# Shaping a nanobody against a Flavobacteriales protein

The target was deoxyuridine 5'-triphosphate nucleotidohydrolase, from Flavobacteriales.

Target sequence: MRIINLKTYFILLAVITFTGCKVTRVLPNNTPIKNFKIKELQKAISTSRSNLKLFRSRLKVTYDDGKRAQELVVNLRMKENEAIWLSATMLIPIAKLLIKPNDIAFYEKFQKTSYQGKLEFINDFFGVEFNYKNLERLFLGRAIIDVNKHNWNRIKNPNFYVISPTNKTSLIQPILFYDPTTFMLKEQRLFLTKNRRFISIIYDDFQSIEEKLVPSKMIISFSDDLIRRKIIIEYTRPEIPGNLTFPFKIPQGYKKINLQ

Starting nanobody sequence: EVQLVESGGGLVQPGGSLTLSCAASGFTISDLLMAWYRQAPGKKRELVAYIFFDGSTDYMKSVKGRFTISRDNAKNSVYLQMNSLRAEDTAVYYCAAADYRIIRQYWGQGTLVTVSS

Folding the sequences together gives this model.
């Protein structure tokens, strides 16, 4: 009587303890670097990339200048090759930005100013020569230039597939770091030859929605003299909507600002 | 040394009225967006009303027509007049300010409003 119950009790206890300890799914990390040729690497990168026509997300944006961090909410809406729409919120919606392939418009509520004009405003104002496609790729966690339309050198690295363009004459010279497990872009380091600045863009992780990968967190770091500056962008509530609008109307009485 | 201090909360009967005040010290509100938020137990903080430096206002749907936000820049204060109070208006009410020039927000500690028989 006692012996039978004791053995049964130990088996039941072992089953209970074993079933109560859920093993977290181990994702493939530290995949060994394989000796891929550039064309094989380009194909792997292209195959891993999600095709997104419509995208929206709530962004938590943090600007950190090394002394303090400032936070605001930006709502992002995107349609491939058509529009990037941003609505910034600080207590209430305070500013809206609409970027199209050839033009840009924005307004803000505090000084009631507006702009409508060519995309070059962004480039002159921020000192960065991005086109529309660069911005679209940036927000989607992609290399700012088309990996399949360029020739690349491989740079030896134990942890990542690292590539840089063979052509050194472009105004933006990237070094691209690809994850050896997922083939997603982990980092792009951009040298801006016109003003000799470096920008690092790290995609800390990717998240899946409807089996498509979008960024979870983007960290933009600028090289600057004595001050390290970061923009941290966290993608919350990402969606692939069936339909999307880009409402934009400059309110009456807003003062137009001029480029010059 | 920068503060927003709410006052005027308390117990009030349904259908009653209450005036909340928010006094700013250590900074001037005349160029700022001012807002009232509220948070009921177990719920998220929600925007109630706001007023721009030019006097323009907006309200959440459930309080429009019952609540009035106003500012007195000479007294460095903002007010929320609450009329026709309901049980669902019971919450801690917070004063907030936004300075768009330096991308900064300020919050008060809150004042409790209880609407109960």
């Amino acid at each position: 009587m006692r012996i039978i119950n004791l053995k049964t009790y130990f088996i039941l206890l072992a089953v209970i303890t074993f079933t109560g300890c859920k093993v977290t799914r181990v994702l493939p990390n530290n995949t060994p670097i394989k000796n891929f040729k550039i064309k094989e690497l380009q194909k792997a990168i292209s195959t891993s990339r999600s095709n997104l026509k419509l995208f929206r997300s709530r962004l938590k944006v943090t600007y950190d200048d090394g002394k303090r961090a400032q936070e605001l909410v930006v709502n992002l809406r995107m349609k491939e090759n058509e529009a990037i729409w941003l609505s910034a919120t600080m207590l209430i919606p305070i500013a809206k930005l609409l970027i199209k392939p050839n033009d840009i418009a924005f307004y803000e509520k505090f000084q009631k100013t507006s702009y409508q004009g060519k995309l070059e405003f962004i480039n002159d104002f921020f000192g960065v020569e991005f086109n529309y496609k660069n911005l679209e790729r940036l927000f989607l966690g992609r290399a700012i230039i088309d990996v399949n339309k360029h020739n690349w050198n491989r740079i030896k690295n134990p942890n990542f597939y690292v590539i840089s363009p063979t052509n050194k004459t472009s105004l933006i010279q990237p070094i691209l770091f690809y994850d050896p497990t997922t083939f997603m872009l982990k980092e792009q380091r951009l040298f801006l030859t016109k003003n000799r600045r470096f920008i690092s863009i790290i995609y800390d992780d990717f998240q899946s929605i409807e089996e498509k990968l979008v960024p979870s967190k983007m960290i933009i770091s600028f090289s600057d003299d004595l001050i390290r500056r970061k923009i941290i962008i966290e993608y919350t509530r990402p969606e692939i909507p069936g339909n999307l609008t880009f409402p934009f109307k400059i309110p009456q009485g807003y003062k137009k600002i001029n480029l010059q | 040394e920068v503060q927003l201090v709410e006052s005027g909360g308390g117990l009030v009967q349904p259908g009653g009225s209450l005036t909340l005040s928010c006094a700013a010290s250590g900074f001037t509100i005349s160029d700022l967006l001012m807002a009232w938020y509220r948070q009921a137990p177990g719920k998220k903080r929600e925007l109630v009303a706001y007023i721009f430096f030019d006097g323009s206002t907006d309200y959440m749907k459930s309080v429009k027509g019952r609540f009035t936000i106003s500012r007195d820049n000479a007294k460095n204060s903002v007010y929320l007049q609450m009329n026709s109070l309901r049980a669902e208006d019971t919450a801690v009410y917070y004063c907030a300010a936004a300075d768009y020039r330096i991308i900064r927000q300020y919050w008060g500690q809150g004042t409790l409003v209880t609407v109960s028989s």

Every structure and outcome here was predicted by a model, and none was verified by measurement.

## The three binding loops

Trial 1 put threonine in place of Leu33, in the nanobody's CDR1, numbering sequentially along each chain. Predicted binding was weaker than for the template, meaning the best design so far, which was still the starting sequence. Threonine is smaller and more polar than leucine, but neither design could be placed reliably on the target, so no contact explained the drop.

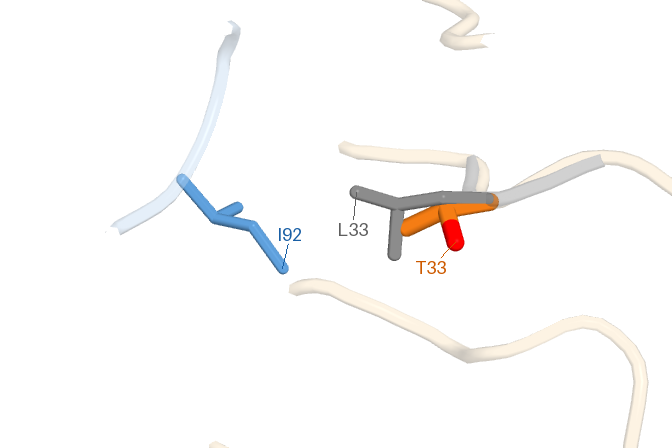
Threonine in place of Leu33 near the target's Ile92, with the old binder laid onto the new pose, the old side chain gray, the new one orange and the target blue. The close-ups each come from a single predicted structure, whose polar contacts are dashed; some don't hold up in repeat predictions, and the text doesn't count them.

Trial 2 took us to CDR3, with phenylalanine in place of both Ala97 and Tyr100. Predicted affinity fell. One mutation added a ring and the other removed a hydroxyl, but the binding geometry remained uncertain, and their effects could not be separated.

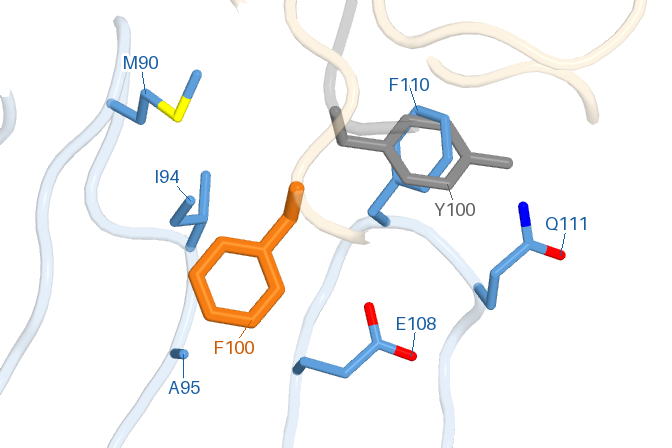
Phenylalanine in place of Tyr100, with target residues including Met90, Phe110 and Gln111.

In trial 3, the same loop received arginine in place of Ala96 and glutamine in place of Ile103. The pair underperformed in silico. Both mutations made nonpolar positions polar, though again there were no dependable contacts to interpret.

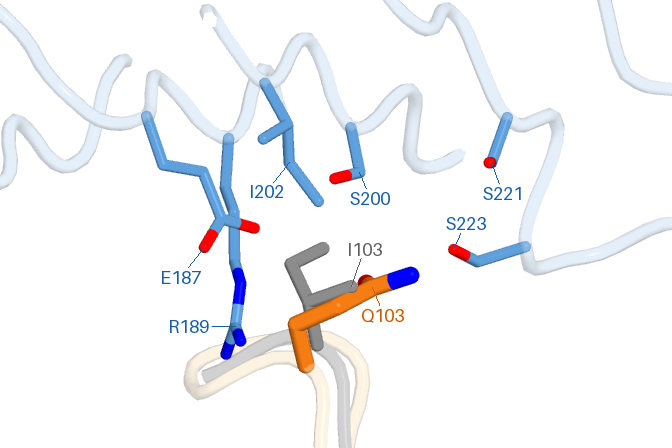
Glutamine in place of Ile103, overlaid on the new pose, with target residues including Glu187, Arg189 and Ile202.

Trial 4 tried serine in place of Ile103 on its own, and predicted binding was essentially unchanged. A small polar side chain left the nanobody's position as unclear as before, and the template kept its isoleucine.

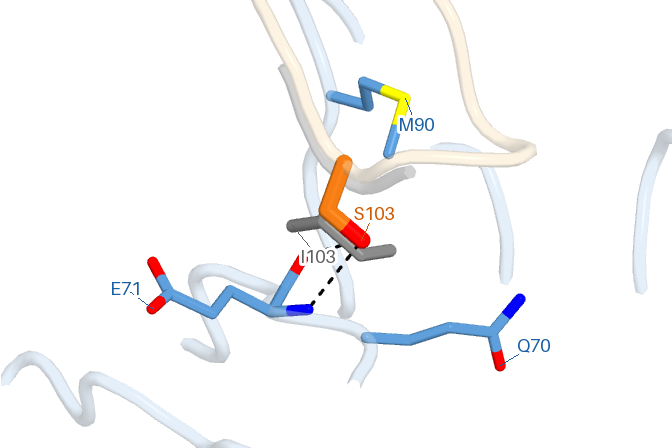
Serine in place of Ile103, overlaid on the new pose, with the target's Gln70, Glu71 and Met90.

## CDR2 and its companion loops

Trial 5 put tryptophan in place of Asp54, in CDR2. This was predicted to diminish binding. A negative charge gave way to a large aromatic ring, but without a trustworthy complex, the cause stayed open.

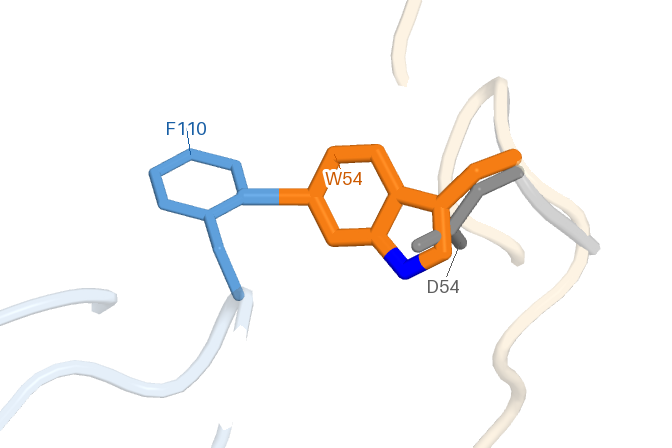
Tryptophan in place of Asp54, overlaid on the new pose, with the target's Phe110.

Trial 6 touched every binding loop: methionine in place of Leu33 in CDR1, tyrosine in place of Phe52 in CDR2, and aspartate in place of Gln105 in CDR3. It came out behind in the prediction. No clear binding mode emerged, and the flexible chain, the extra hydroxyl and the new charge could not be judged individually.

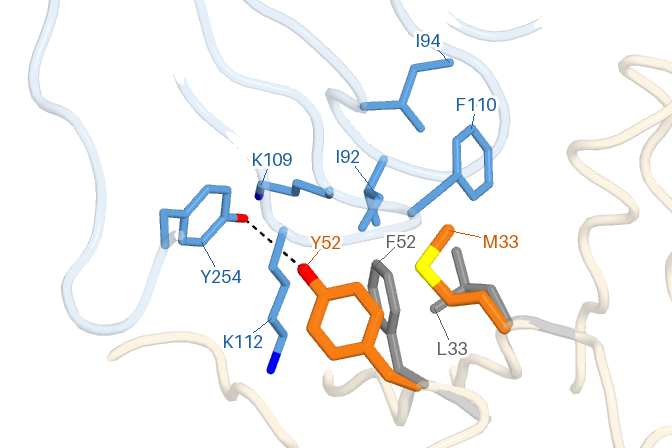
Methionine in place of Leu33 and tyrosine in place of Phe52, overlaid on the new pose, with target residues including Ile92, Lys109 and Phe110.

Trial 7 paired isoleucine in place of Leu33 with leucine in place of Tyr100. Predicted affinity fell. The first mutation moved a branch point and the second removed an aromatic ring, with no reliable structure to show which mattered.

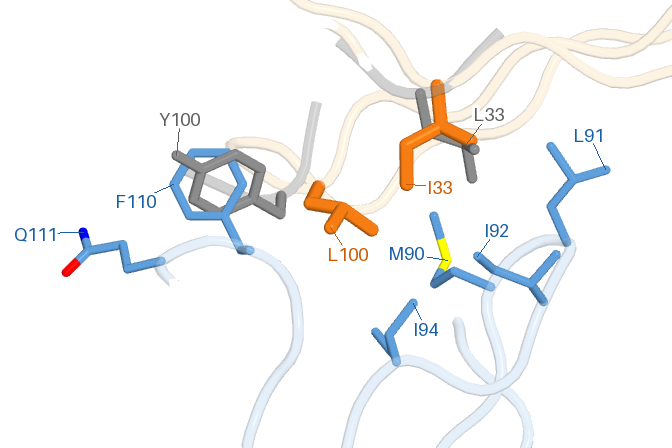
Isoleucine in place of Leu33 and leucine in place of Tyr100, with target residues including Met90, Leu91 and Phe110.

In trial 8, CDR2 took glycine in place of Phe52 and tyrosine in place of Asp54. Predicted binding was weaker. In effect, an aromatic ring moved along the loop and a charge disappeared, but the contacts were still unresolved. The starting sequence remained the template.

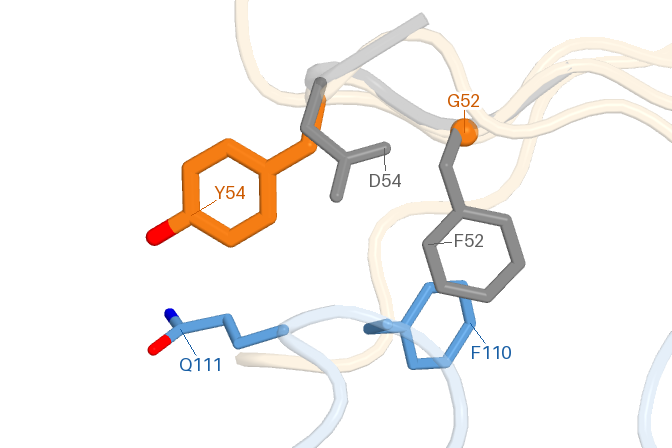
Glycine in place of Phe52 and tyrosine in place of Asp54, overlaid on the new pose, with the target's Phe110 and Gln111.

Trial 9 put leucine in place of Ile103, in CDR3. This was predicted to boost binding, and it became the template. For the first time the nanobody had a well-defined position, with Leu103 resting against the target's Gln70, a strand residue.

Leucine and isoleucine have the same atoms, but leucine branches farther from the backbone. Unbranched serine had made no real difference here, so a reasonable inference was that the position benefited from leucine's particular combination of shape and nonpolar bulk.

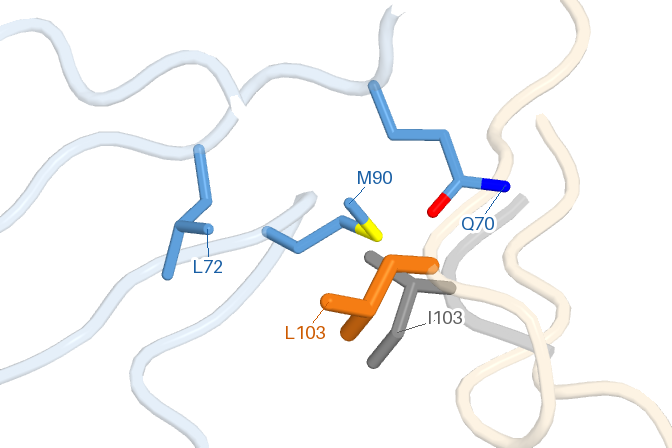
Leucine in place of Ile103, with the target's Gln70, Leu72 and Met90.

## Around the target's Met90 and Phe110

Trial 10 combined glycine in place of Phe53, in CDR2, with isoleucine in place of Gln105, in CDR3. Predicted affinity rose, and both mutations were carried forward.

Gln105 had lain against the target's Met90, whereas isoleucine reached Leu91 as well, a natural match for that greasy loop. Glycine gave up Phe53's contact with the target's Phe110, but the nanobody's Leu33 and Phe52 now met that ring. The nanobody's Tyr100 switched its hydrogen bond from the backbone of Met90 to the target's Gln111. In the framework, Lys44 was no longer near the target's similarly charged Arg237, and Leu47 lost contact with the target's Ile92. Better nonpolar packing and less repulsion may both have helped, but neither mutation could claim the gain alone.

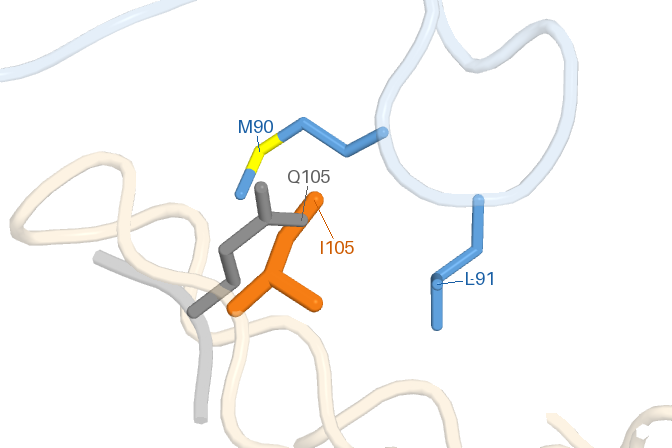
Isoleucine in place of Gln105, with the target's Met90 and Leu91.

Trial 11 put glutamine in place of Arg104, in CDR3. It came out about level in the prediction and was not kept. Arginine had only grazed the target's Met90, and glutamine only grazed Met90 and Arg68, while the nanobody's Leu47 regained its contact with Ile92. Neither side chain seemed to contribute much in this setting.

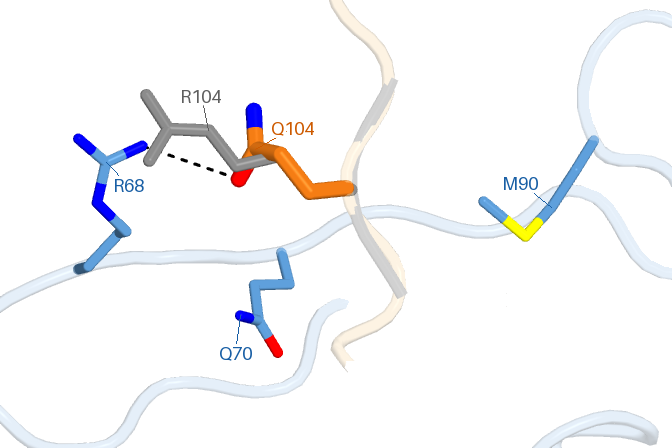
Glutamine in place of Arg104, overlaid on the new pose, with the target's Arg68, Gln70 and Met90.

Trial 12 tested leucine in place of Tyr100 by itself. Predicted binding was far weaker, so the template stood.

Tyrosine had leaned on the target's Phe110 and Gln111 and hydrogen-bonded to the latter. Leucine sat instead among Met90, Ile94 and Phe110. The nanobody's Leu47 also picked up the target's Ile92, and its Leu103 picked up Met90. Yet the Gln111 bond was gone, as was a hydrogen bond from the backbone of the nanobody's Ile102 to the target's Gln70. Perhaps settling leucine into the nonpolar patch pulled CDR3 out of alignment with that strand. Extra greasy contacts were evidently no guarantee of a better prediction.

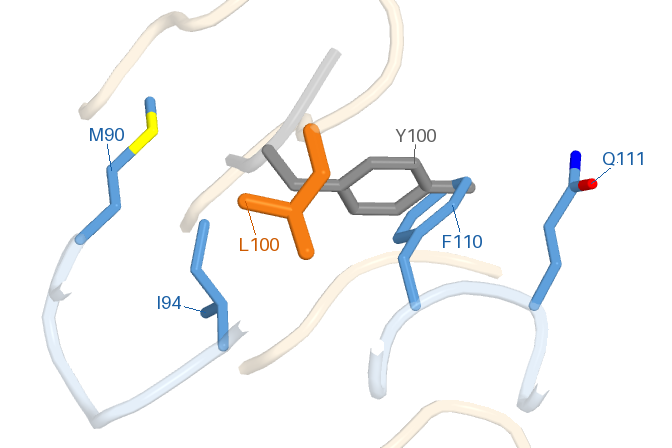
Leucine in place of Tyr100, with the target's Met90, Ile94, Phe110 and Gln111.

Trial 13 brought tryptophan in place of Ala98 and glutamine in place of Leu103, both in CDR3. The design underperformed the template in silico and was set aside.

Alanine had fitted against the target's Met90 and Leu91. Tryptophan extended to Ile94 and Phe110 too, and glutamine still met Gln70, but the nanobody shifted. Its Leu47 gained contact with the target's Ile92, and its Tyr50 hydrogen-bonded to Lys109. Meanwhile, its Leu33 left Leu91, its Ile105 left Met90, and its Ile102 again lost the backbone bond to Gln70. The large ring may have crowded the interface, although the glutamine could also have contributed.

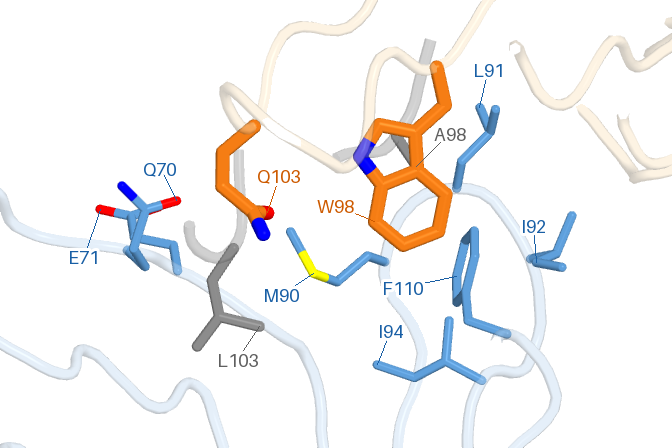
Tryptophan in place of Ala98 and glutamine in place of Leu103, with target residues including Gln70, Met90, Leu91 and Phe110.

## Across the site, from the target's Arg68 to Lys112

Trial 14 used isoleucine in place of Leu33, in CDR1, and phenylalanine in place of Arg104, in CDR3. Predicted affinity fell sharply, and neither mutation was kept.

Leu33 had nestled against the target's Leu91, Ile92 and Phe110, while Arg104 had merely brushed Met90. Afterward, the model could no longer place the nanobody with confidence. Disturbing the well-packed leucine was a plausible cause, but the new ring could not be ruled out.

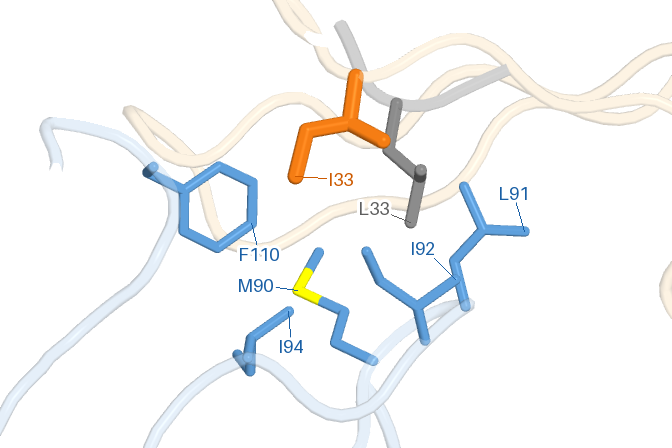
Isoleucine in place of Leu33, with target residues including Leu91, Ile92 and Phe110.

Trial 15 put aspartate in place of Ser56, in CDR2, and glycine in place of Tyr100, in CDR3. It came out ahead in the prediction and became the template.

Serine had scarcely reached the target's Lys112, while aspartate lay against it and formed a salt bridge. Glycine surrendered tyrosine's packing and its bond to Gln111, only skimming Met90 and Phe110, and the nanobody's Leu47 returned to Ile92. The charge pairing may have outweighed those losses, or glycine may have let the loop relax. Either way, the Gln111 bond was dispensable here, which suggested that leucine's trouble in trial 12 went beyond losing it.

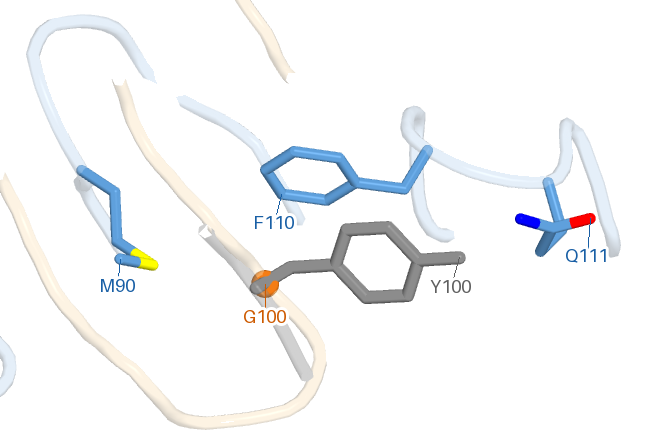
Glycine in place of Tyr100, with the target's Met90, Phe110 and Gln111.

Trial 16 combined glycine in place of Asp31 and alanine in place of Leu32, in CDR1, with glutamine in place of Arg104. Predicted binding was stronger, and all three were kept.

In this template, Arg104 had sat close to the target's Arg68, positive beside positive. Neutral glutamine removed that pairing and lightly touched Ala69 and Met90. Gly31 brushed the target's Phe110 as aspartate had, and Ala32 now did so too, where leucine had made no consistent contact. The nanobody's Phe52 gained the target's Ile94, while its Leu47 let go of Ile92. Relief of repulsion was a plausible reason, but the same glutamine had made little difference in trial 11, so the smaller CDR1 residues may have mattered as well.

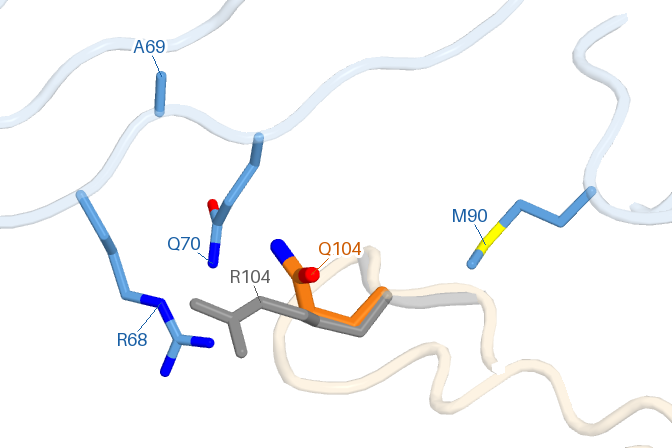
Glutamine in place of Arg104, with the target's Arg68, Ala69, Gln70 and Met90.

## The whole interface

The design from trial 16 was the best overall, with a confidently modelled interface and far stronger predicted binding than the start. Its new residues were Gly31, Ala32, Gly53, Asp56, Gly100, Leu103, Gln104 and Ile105.

Final nanobody sequence: EVQLVESGGGLVQPGGSLTLSCAASGFTISGALMAWYRQAPGKKRELVAYIFGDGDTDYMKSVKGRFTISRDNAKNSVYLQMNSLRAEDTAVYYCAAADGRILQIYWGQGTLVTVSS

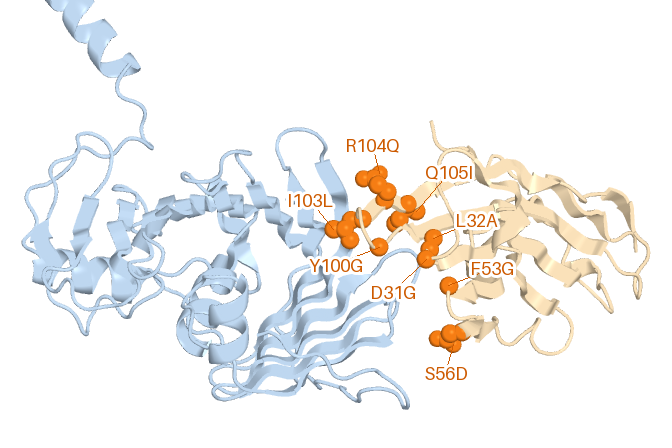
The whole final complex, with the target pale blue, the nanobody pale orange and the side chains that differ from the start as orange spheres.

So what did this target want from a binder? The predictions favored a close nonpolar fit around its Met90, Leu91 and Ile92. The nanobody supplied small alanines at 96 and 98, aliphatic Leu33 and Ile105, and aromatic Tyr37, Tyr50 and Trp107, with Tyr37 also hydrogen-bonding to the backbone of Leu91. The ring of its Phe52 extended that surface to the target's Ile94, Lys109 and Phe110.

Beyond that patch, the favored design had leucine at 103 against the target's Gln70, a backbone hydrogen bond from Ile102 to the same residue, and acidic side chains at 54 and 56 paired with the target's Lys112. It carried small residues at 31, 32, 53 and 100 and a neutral one at 104, though these gains all came in combinations.

The clearest thing to avoid was leucine at 100. Designs that replaced Leu33, Phe52 or Asp54, or enlarged the alanines at 96 to 98, also came out behind, mostly with other mutations present. Overall, the predictions favored a snug fit and matched charges over extra nonpolar contacts that came at the cost of the backbone bond to the target's Gln70.